# Side-chain changes in a minibinder for a DUF4242 protein

The target was a DUF4242 domain-containing protein from Desulfobulbaceae.

Target sequence: MAEEKIRFLPYEQAAELVAAIQEEEDIDNPDRHILTVYNHEDRAICWFDFDEVMHDAGITGMSEASRQTVTDYVLHRIPDWVQGK

Starting minibinder, 84 residues: NEEEKEEVIAEIKELMAELEERIEEFEERGDERAVKLFAFLIKQLEFMARAIRKGRASEAQLEVIEEMIAMYREILERAIKRLQ

Co-folded model of the target and the binder:
């Protein structure tokens, strides 16, 4: 039976694939920020809602420690379909 | 080019509309995994479209986006078959 769920890359593979995670403003909704994930060829390969990530990770504000938590959160949630991109 | 960007945005909107319609159907069946998956895909598509409209999509980026759209359609089709 096919399982309809997101398959995520193992953390180590995601860490090798991802070159940058950038916080960007949403021009259509300026109170909202977007986390854009770039590979080493400077291609955006997936996106996250910044406020949603902060909420899910239990973070109320950005600091050096919370930036690492955000990075770890994202690197555990890179869909496997972005490989080879 | 501007025409290529408009075509990709139209494909994104078309897929988003179908996902939004189907999410209600899977929600009624209690398939939380499919609902979460479709919600995630809808967000990806929204952000793709915004990136293209802001001029942040090179030709190479558009190719990656087209490949992701095709893959998202396959995911949706597999989920729909499960309902049948």
């Amino acid at each position: 039976m096919a399982e309809e769920k997101i398959r995520f890359l193992p953390y180590e593979q995601a860490a090798e694939l991802v070159a940058a995670i950038q916080e960007e403003e949403d021009i259509d909704n300026p109170d909202r920020h977007i986390l854009t994930v770039y590979n080493h060829e400077d291609r955006a390969i997936c996106w996250f809602d910044f406020d949603e990530v902060m909420h899910d990770a239990g973070i109320t504000g950005m600091s050096e420690a919370s930036r690492q938590t955000v990075t770890d959160y994202v690197l555990h949630r890179i869909p496997d379909w972005v490989q080879g991109k | 080019n501007e025409e290529e960007k408009e075509e990709v945005i139209a494909e994104i909107k078309e897929l988003m509309a179908e996902l939004e319609e189907r999410i209600e159907e899977f929600e009624e069946r209690g398939d939380e995994r499919a609902v979460k998956l479709f919600a995630f895909l809808i967000k990806q598509l929204e952000f793709m479209a915004r990136a293209i409209r802001k001029g942040r999509a090179s030709e190479a980026q558009l190719e990656v986006i087209e490949e992701m759209i095709a893959m998202y359609r396959e995911i949706l089709e597999r989920a729909i078959k499960r309902l049948q």

No binding measurements enter this account; every structure and effect is a prediction.

## Polar contacts along the binder's helices

The first candidate changed Lys43 to His in helix 2 and Glu67 to Asp in helix 3. The original residues formed salt bridges with the target's Glu52 and Lys85, respectively. Predicted affinity fell sharply, and no reliable complex emerged. His is mostly uncharged and Asp has less reach than Glu, so either bridge may have broken.

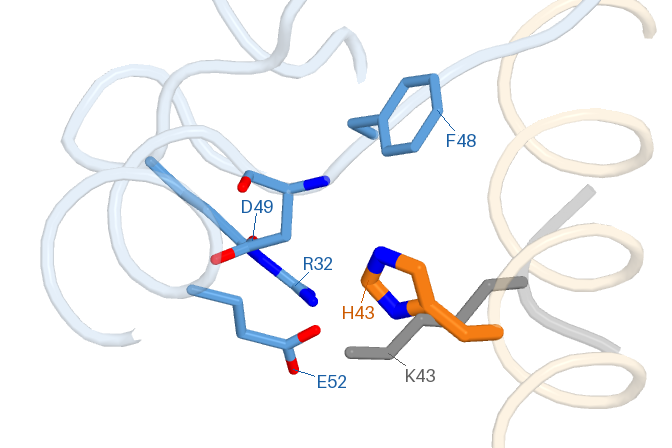
Lys43 to His near the target's Asp49 and Glu52, with the old side chain gray, the new one orange and target residues blue. In every panel, a dashed line is a polar contact in that particular model; the discussion ignores those that don't recur across predictions.

Next came Arg33 to Lys with Gln44 to Arg, both in helix 2. Arg33 lay against the target's Glu3 and Lys5, pairing with Glu3's charge, while Gln44 touched Cys46 and Trp47 and hydrogen-bonded to the Trp47 backbone. The calculation strongly disfavored this pair and could not place it with confidence. Lys kept the charge at 33, making the longer, charged Arg44 the likelier problem, although neither was tested alone.

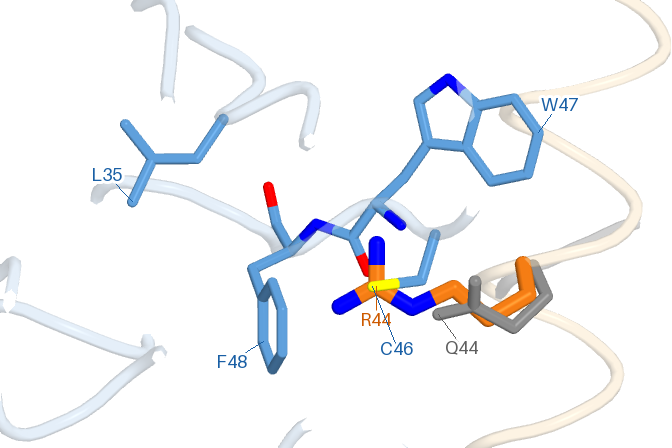
Gln44 to Arg, overlaid on the earlier pose, beside the target's Cys46 and Trp47.

Arg33 to Tyr was then combined with Lys54 to Tyr. Lys54 had touched the target's Ile27 and hydrogen-bonded to its Glu25 backbone. Predicted affinity barely moved, so the starting design remained the parent sequence. Tyr33 still covered the target's Glu3 and Lys5 without the salt bridge, and Tyr54 kept Ile27 while hydrogen-bonding to Asp28, plausibly an even trade.

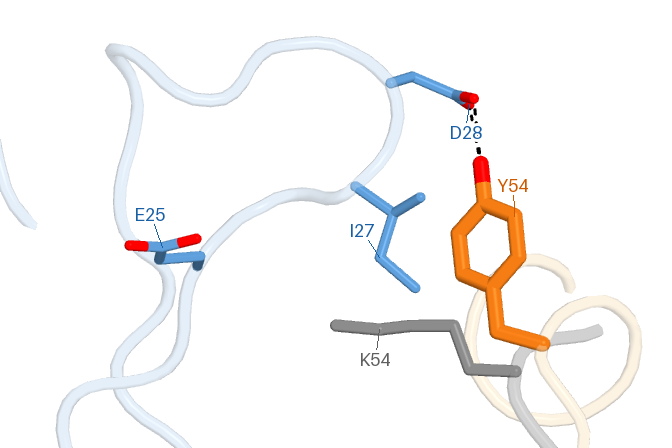
Lys54 to Tyr beside the target's Glu25, Ile27 and Asp28.

## The target's chain ends

Another candidate carried Asp31 to Ala, in the loop before helix 2, and Val64 to Leu, in helix 3. Asp31 had no lasting target contact, and Val64 touched the target's Lys85. This design was expected to be a stronger binder and became the parent sequence. Leu64 reached the target's Arg43 as well as Lys85. Ala31 settled against the target's Glu3, which gained hydrogen bonds from the backbone of binder residues 32 to 34. Removing a negative charge may have let Glu3 approach the start of the helix, but the two mutations' contributions could not be separated.

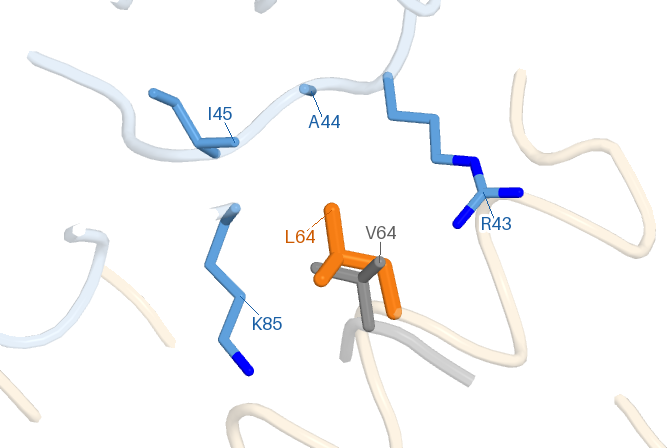
Val64 to Leu near the target's Arg43 and Lys85.

Arg82 to Phe, at the end of helix 3, replaced a salt-bridge partner of the target's Glu4. The calculation had no real preference, and Arg stayed. The ring rested on the target's Met1, Ala2 and Glu3, perhaps offsetting the lost charge pair.

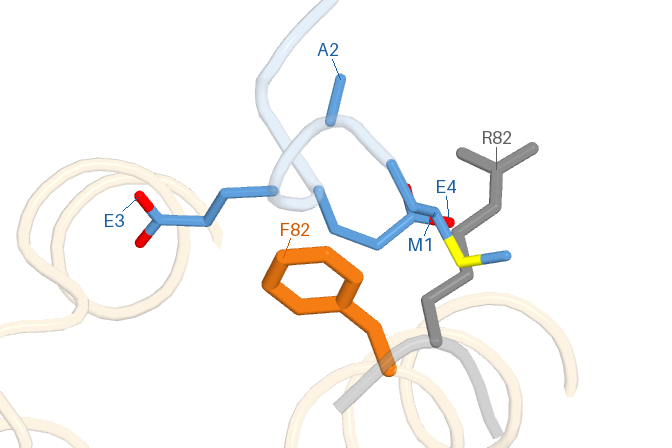
Arg82 to Phe alongside target residues Met1 through Glu4.

## The central patch and its border

Phe40 to Lys altered a helix 2 residue that sat against the target's Ile6, Pro79 and Trp81. The candidate was expected to be a far weaker binder, with no dependable pose. Burying a charge in place of an aromatic ring on this nonpolar patch was probably too costly.

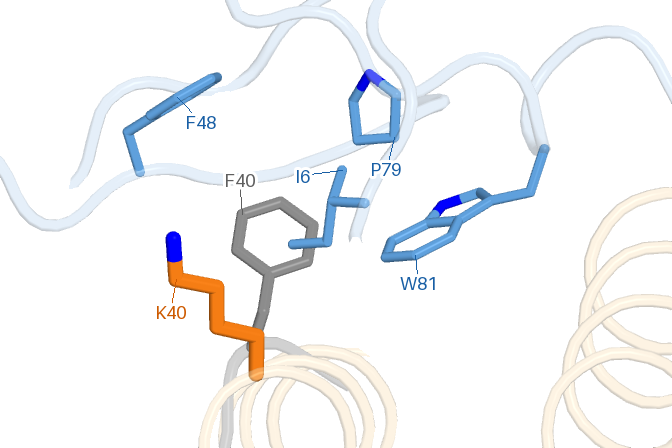
Phe40 to Lys among the target's Ile6, Pro79 and Trp81.

Ala34 to Val and Phe47 to Asn came together in helix 2. Ala34 touched the target's Glu3 and made backbone hydrogen bonds with Glu3 and Glu4; Phe47 covered the target's Ile34, Trp47, Phe48 and Asp49. Predicted affinity held about level, and neither mutation was kept. Val34 touched both glutamates, whereas Asn47 retained only Trp47. The contacts did not explain why so much packing could be lost so cheaply.

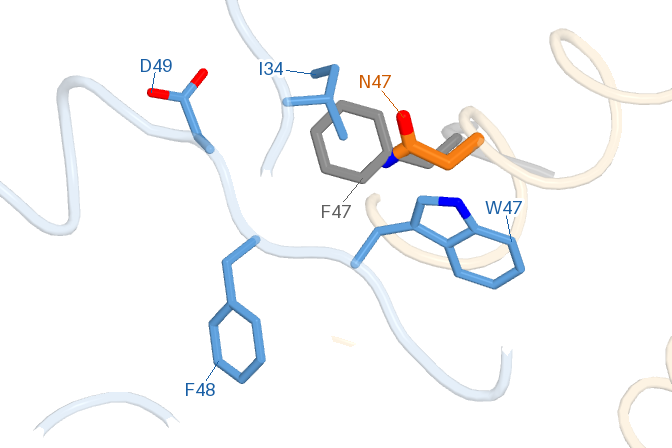
Phe47 to Asn facing the target's Ile34, Trp47, Phe48 and Asp49.

Ala60 to Gly trimmed a helix 3 residue that only grazed the target's Arg43. The calculation was indifferent, leaving the parent sequence unchanged. Gly brushed the same residue, suggesting that the methyl group contributed little.

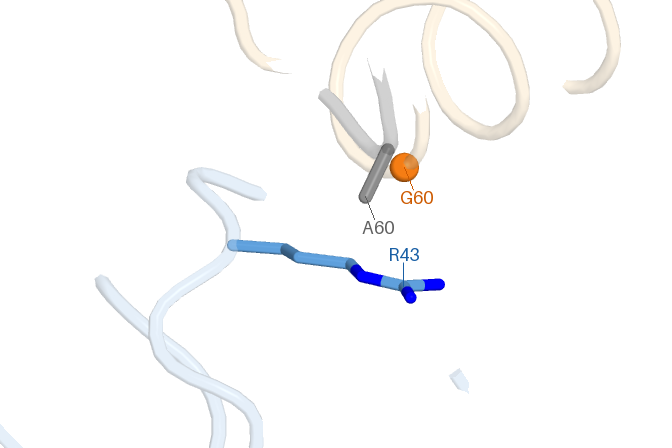
Ala60 to Gly next to the target's Arg43.

Gln44 to Trp replaced the amide that touched the target's Cys46 and bonded to its Trp47 backbone. A steep drop in predicted affinity followed, and the binder's placement became uncertain. A rigid indole probably could neither fit there nor reproduce the hydrogen bond.

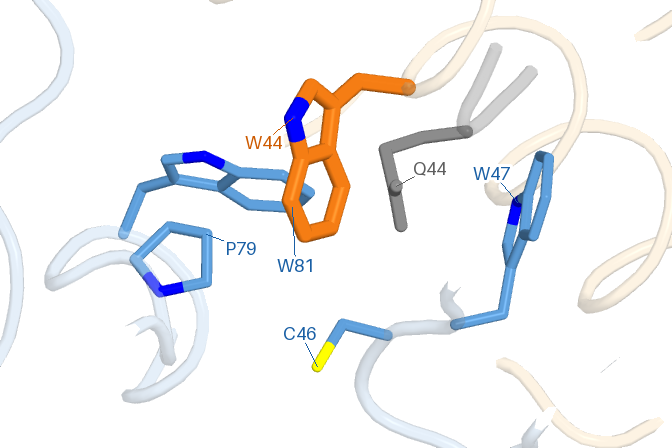
Gln44 to Trp near the target's Cys46, Trp47 and Trp81.

## The target's acidic loops

Ala31 to Asn was paired with Arg78 to Met in helix 3. Ala31 touched the target's Glu3, and Arg78 lay along Glu4 in a salt bridge. The pair was disfavored by the calculation. Asn31 hydrogen-bonded to Glu4, but Met78 made no consistent contact, and binder residues 32 and 33 lost their backbone bonds to Glu3. The weaker hold on both glutamates likely outweighed the new bond.

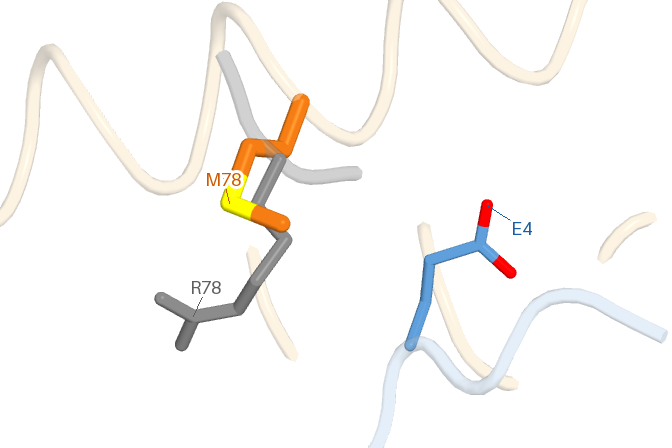
Arg78 to Met beside the target's Glu4.

Arg50 to Ser shortened a helix 2 residue that formed a salt bridge with the target's Asp26 but also sat near its positively charged Arg32. Predicted affinity rose, and this candidate took over as the parent sequence. Ser50 hydrogen-bonded to the target's Asp26 and Ile27 backbone, and the binder's Phe47 gained contact with Arg32. The small hydroxyl apparently satisfied the loop while relieving charge repulsion.

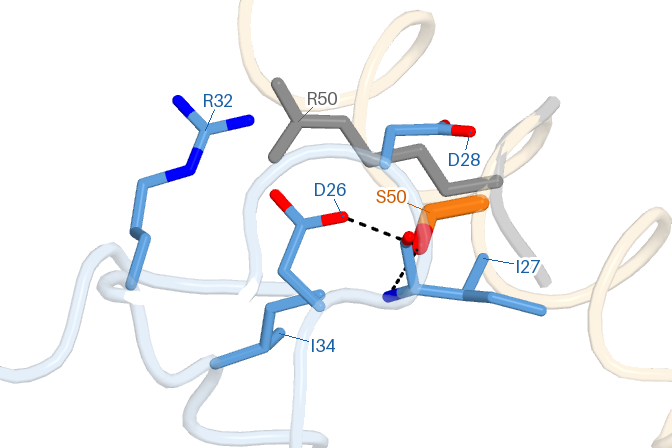
Arg50 to Ser with the target's Asp26, Ile27 and Arg32.

The next candidate combined Leu37 to Ser in helix 2 with Ala79 to Glu in helix 3. Leu37 nestled among the target's Glu4, Lys5, Ile6 and Trp81, and Ala79 touched Glu4. The result was expected to be a weaker binder. Ser37 kept only Ile6, Glu79 touched Lys5, and binder residues 31 to 33 lost contacts with the target's Glu3. Reduced nonpolar packing, an added negative charge near the glutamates, or both could have been responsible.

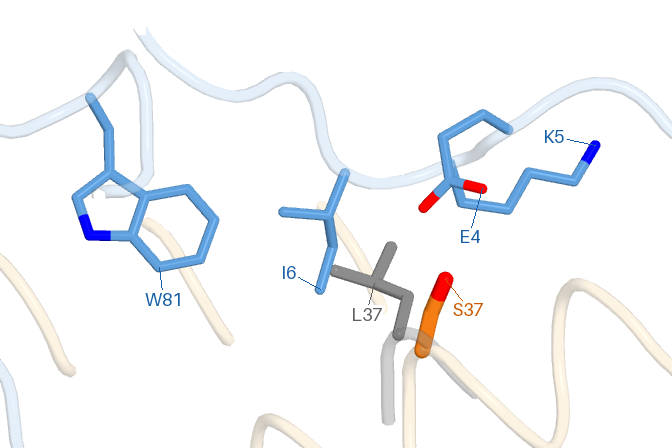
Leu37 to Ser amid the target's Glu4, Lys5, Ile6 and Trp81.

## Around the target's Trp47 and Trp81

Phe47 to Gln was tried with Glu67 to Phe. Phe47 now spanned the target's Arg32, Ile34, Trp47, Phe48 and Asp49, while Glu67 paired with Lys85. The calculation heavily disfavored the combination. Gln47 kept just Ile34 and Trp47, and Phe67 touched the target's Gly84. The binder also lost Ser50's hydrogen bonds and a salt bridge from Glu46 to the target's Arg32. Since Asn47 had been tolerated in an earlier pair, losing the ring was not an obvious sole cause; the Glu67 mutation or the disturbed loop contacts may have mattered.

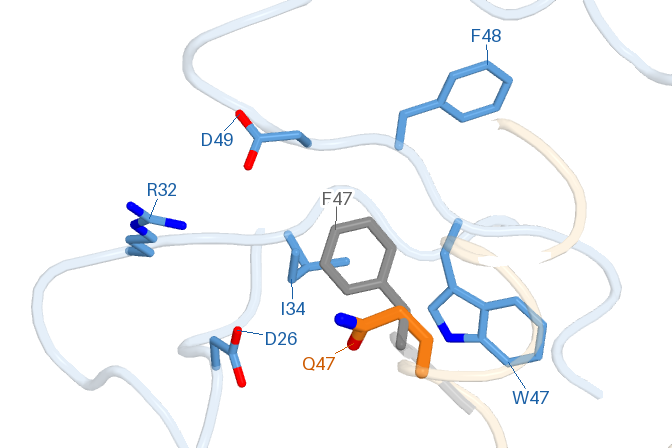
Phe47 to Gln near the target's Arg32, Ile34 and Trp47.

Met48 to Tyr in helix 2 and Ile75 to Tyr in helix 3 replaced residues resting on the target's Trp47 and Trp81, respectively. Predicted affinity plunged, and no convincing complex was found. One or both rings may have crowded an already snug surface.

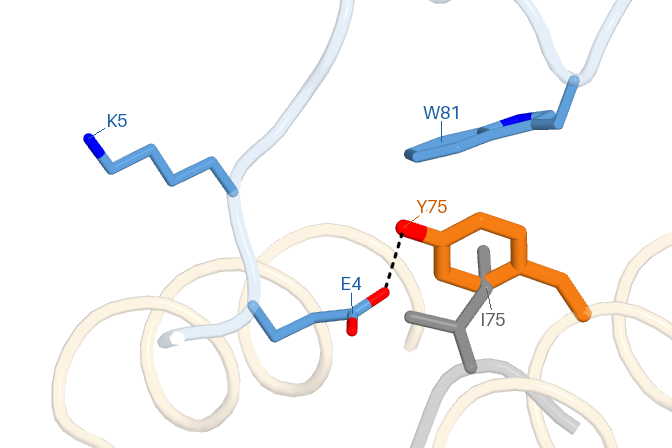
Ile75 to Tyr by the target's Glu4, Lys5 and Trp81.

Lys54 to Ser accompanied Met68 to Phe in helix 3. Lys54 still contacted the target's Ile27 and Glu25 backbone, and Met68 lay on its Ile45 and Trp47. The calculation favored this candidate, which became the parent sequence. Ser54 kept only Ile27. Phe68 gave up Trp47 but spread across the target's Ile45, Trp81, Val82 and Lys85. That broader nonpolar contact was the more plausible source of the gain, though it was not isolated.

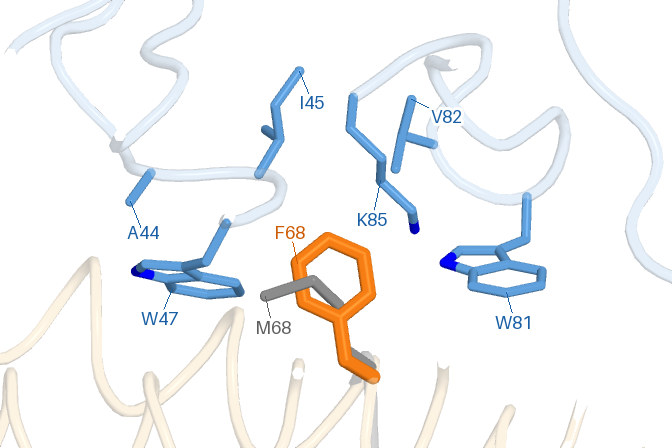
Met68 to Phe among the target's Ile45, Trp81, Val82 and Lys85.

Gln44 to Tyr again replaced the side chain bonded to the target's Trp47 backbone. This candidate was expected to be a much weaker binder and lacked a trustworthy pose. Like Arg and Trp, Tyr is larger than Gln and lacks its amide, suggesting that this site needed both a close fit and precise hydrogen bonding.

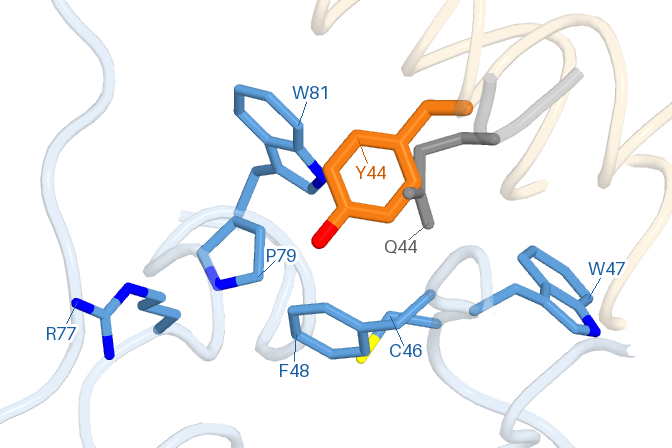
Gln44 to Tyr near the target's Cys46, Trp47 and Trp81.

## The whole interface

The best design carried Asp31 to Ala, Arg50 to Ser, Lys54 to Ser, Val64 to Leu and Met68 to Phe. It had a confidently modelled interface and was expected to be a far stronger binder than the start.

Final sequence: NEEEKEEVIAEIKELMAELEERIEEFEERGAERAVKLFAFLIKQLEFMASAIRSGRASEAQLELIEEFIAMYREILERAIKRLQ

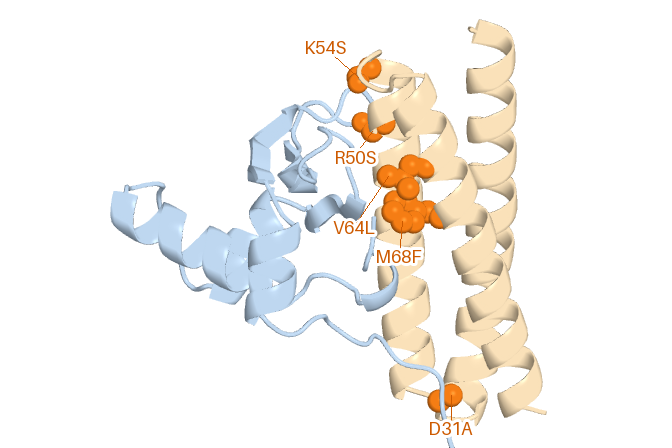
The final complex, with the target pale blue, the binder pale orange and side chains that differ from the start as orange spheres.

The predictions favored a nonpolar center, with the binder's Leu37, Phe40 and Phe68 around the target's Trp81, and Gln44 bonded to the target's Trp47 backbone. Single mutations gave the clearest lessons: avoid Lys at binder position 40 and large aromatics at 44, and prefer Ser over Arg at 50, near the target's Arg32.

Paired mutations suggested, less firmly, a small uncharged residue at binder position 31, Leu at 64, and no double Tyr substitution at 48 and 75. They also supported keeping the binder's Lys43, Glu67 and Arg78 opposite the target's Glu52, Lys85 and Glu4. Evidence on the binder's Phe47 was mixed, while the calculation tolerated the changes tried at positions 54, 60 and 82.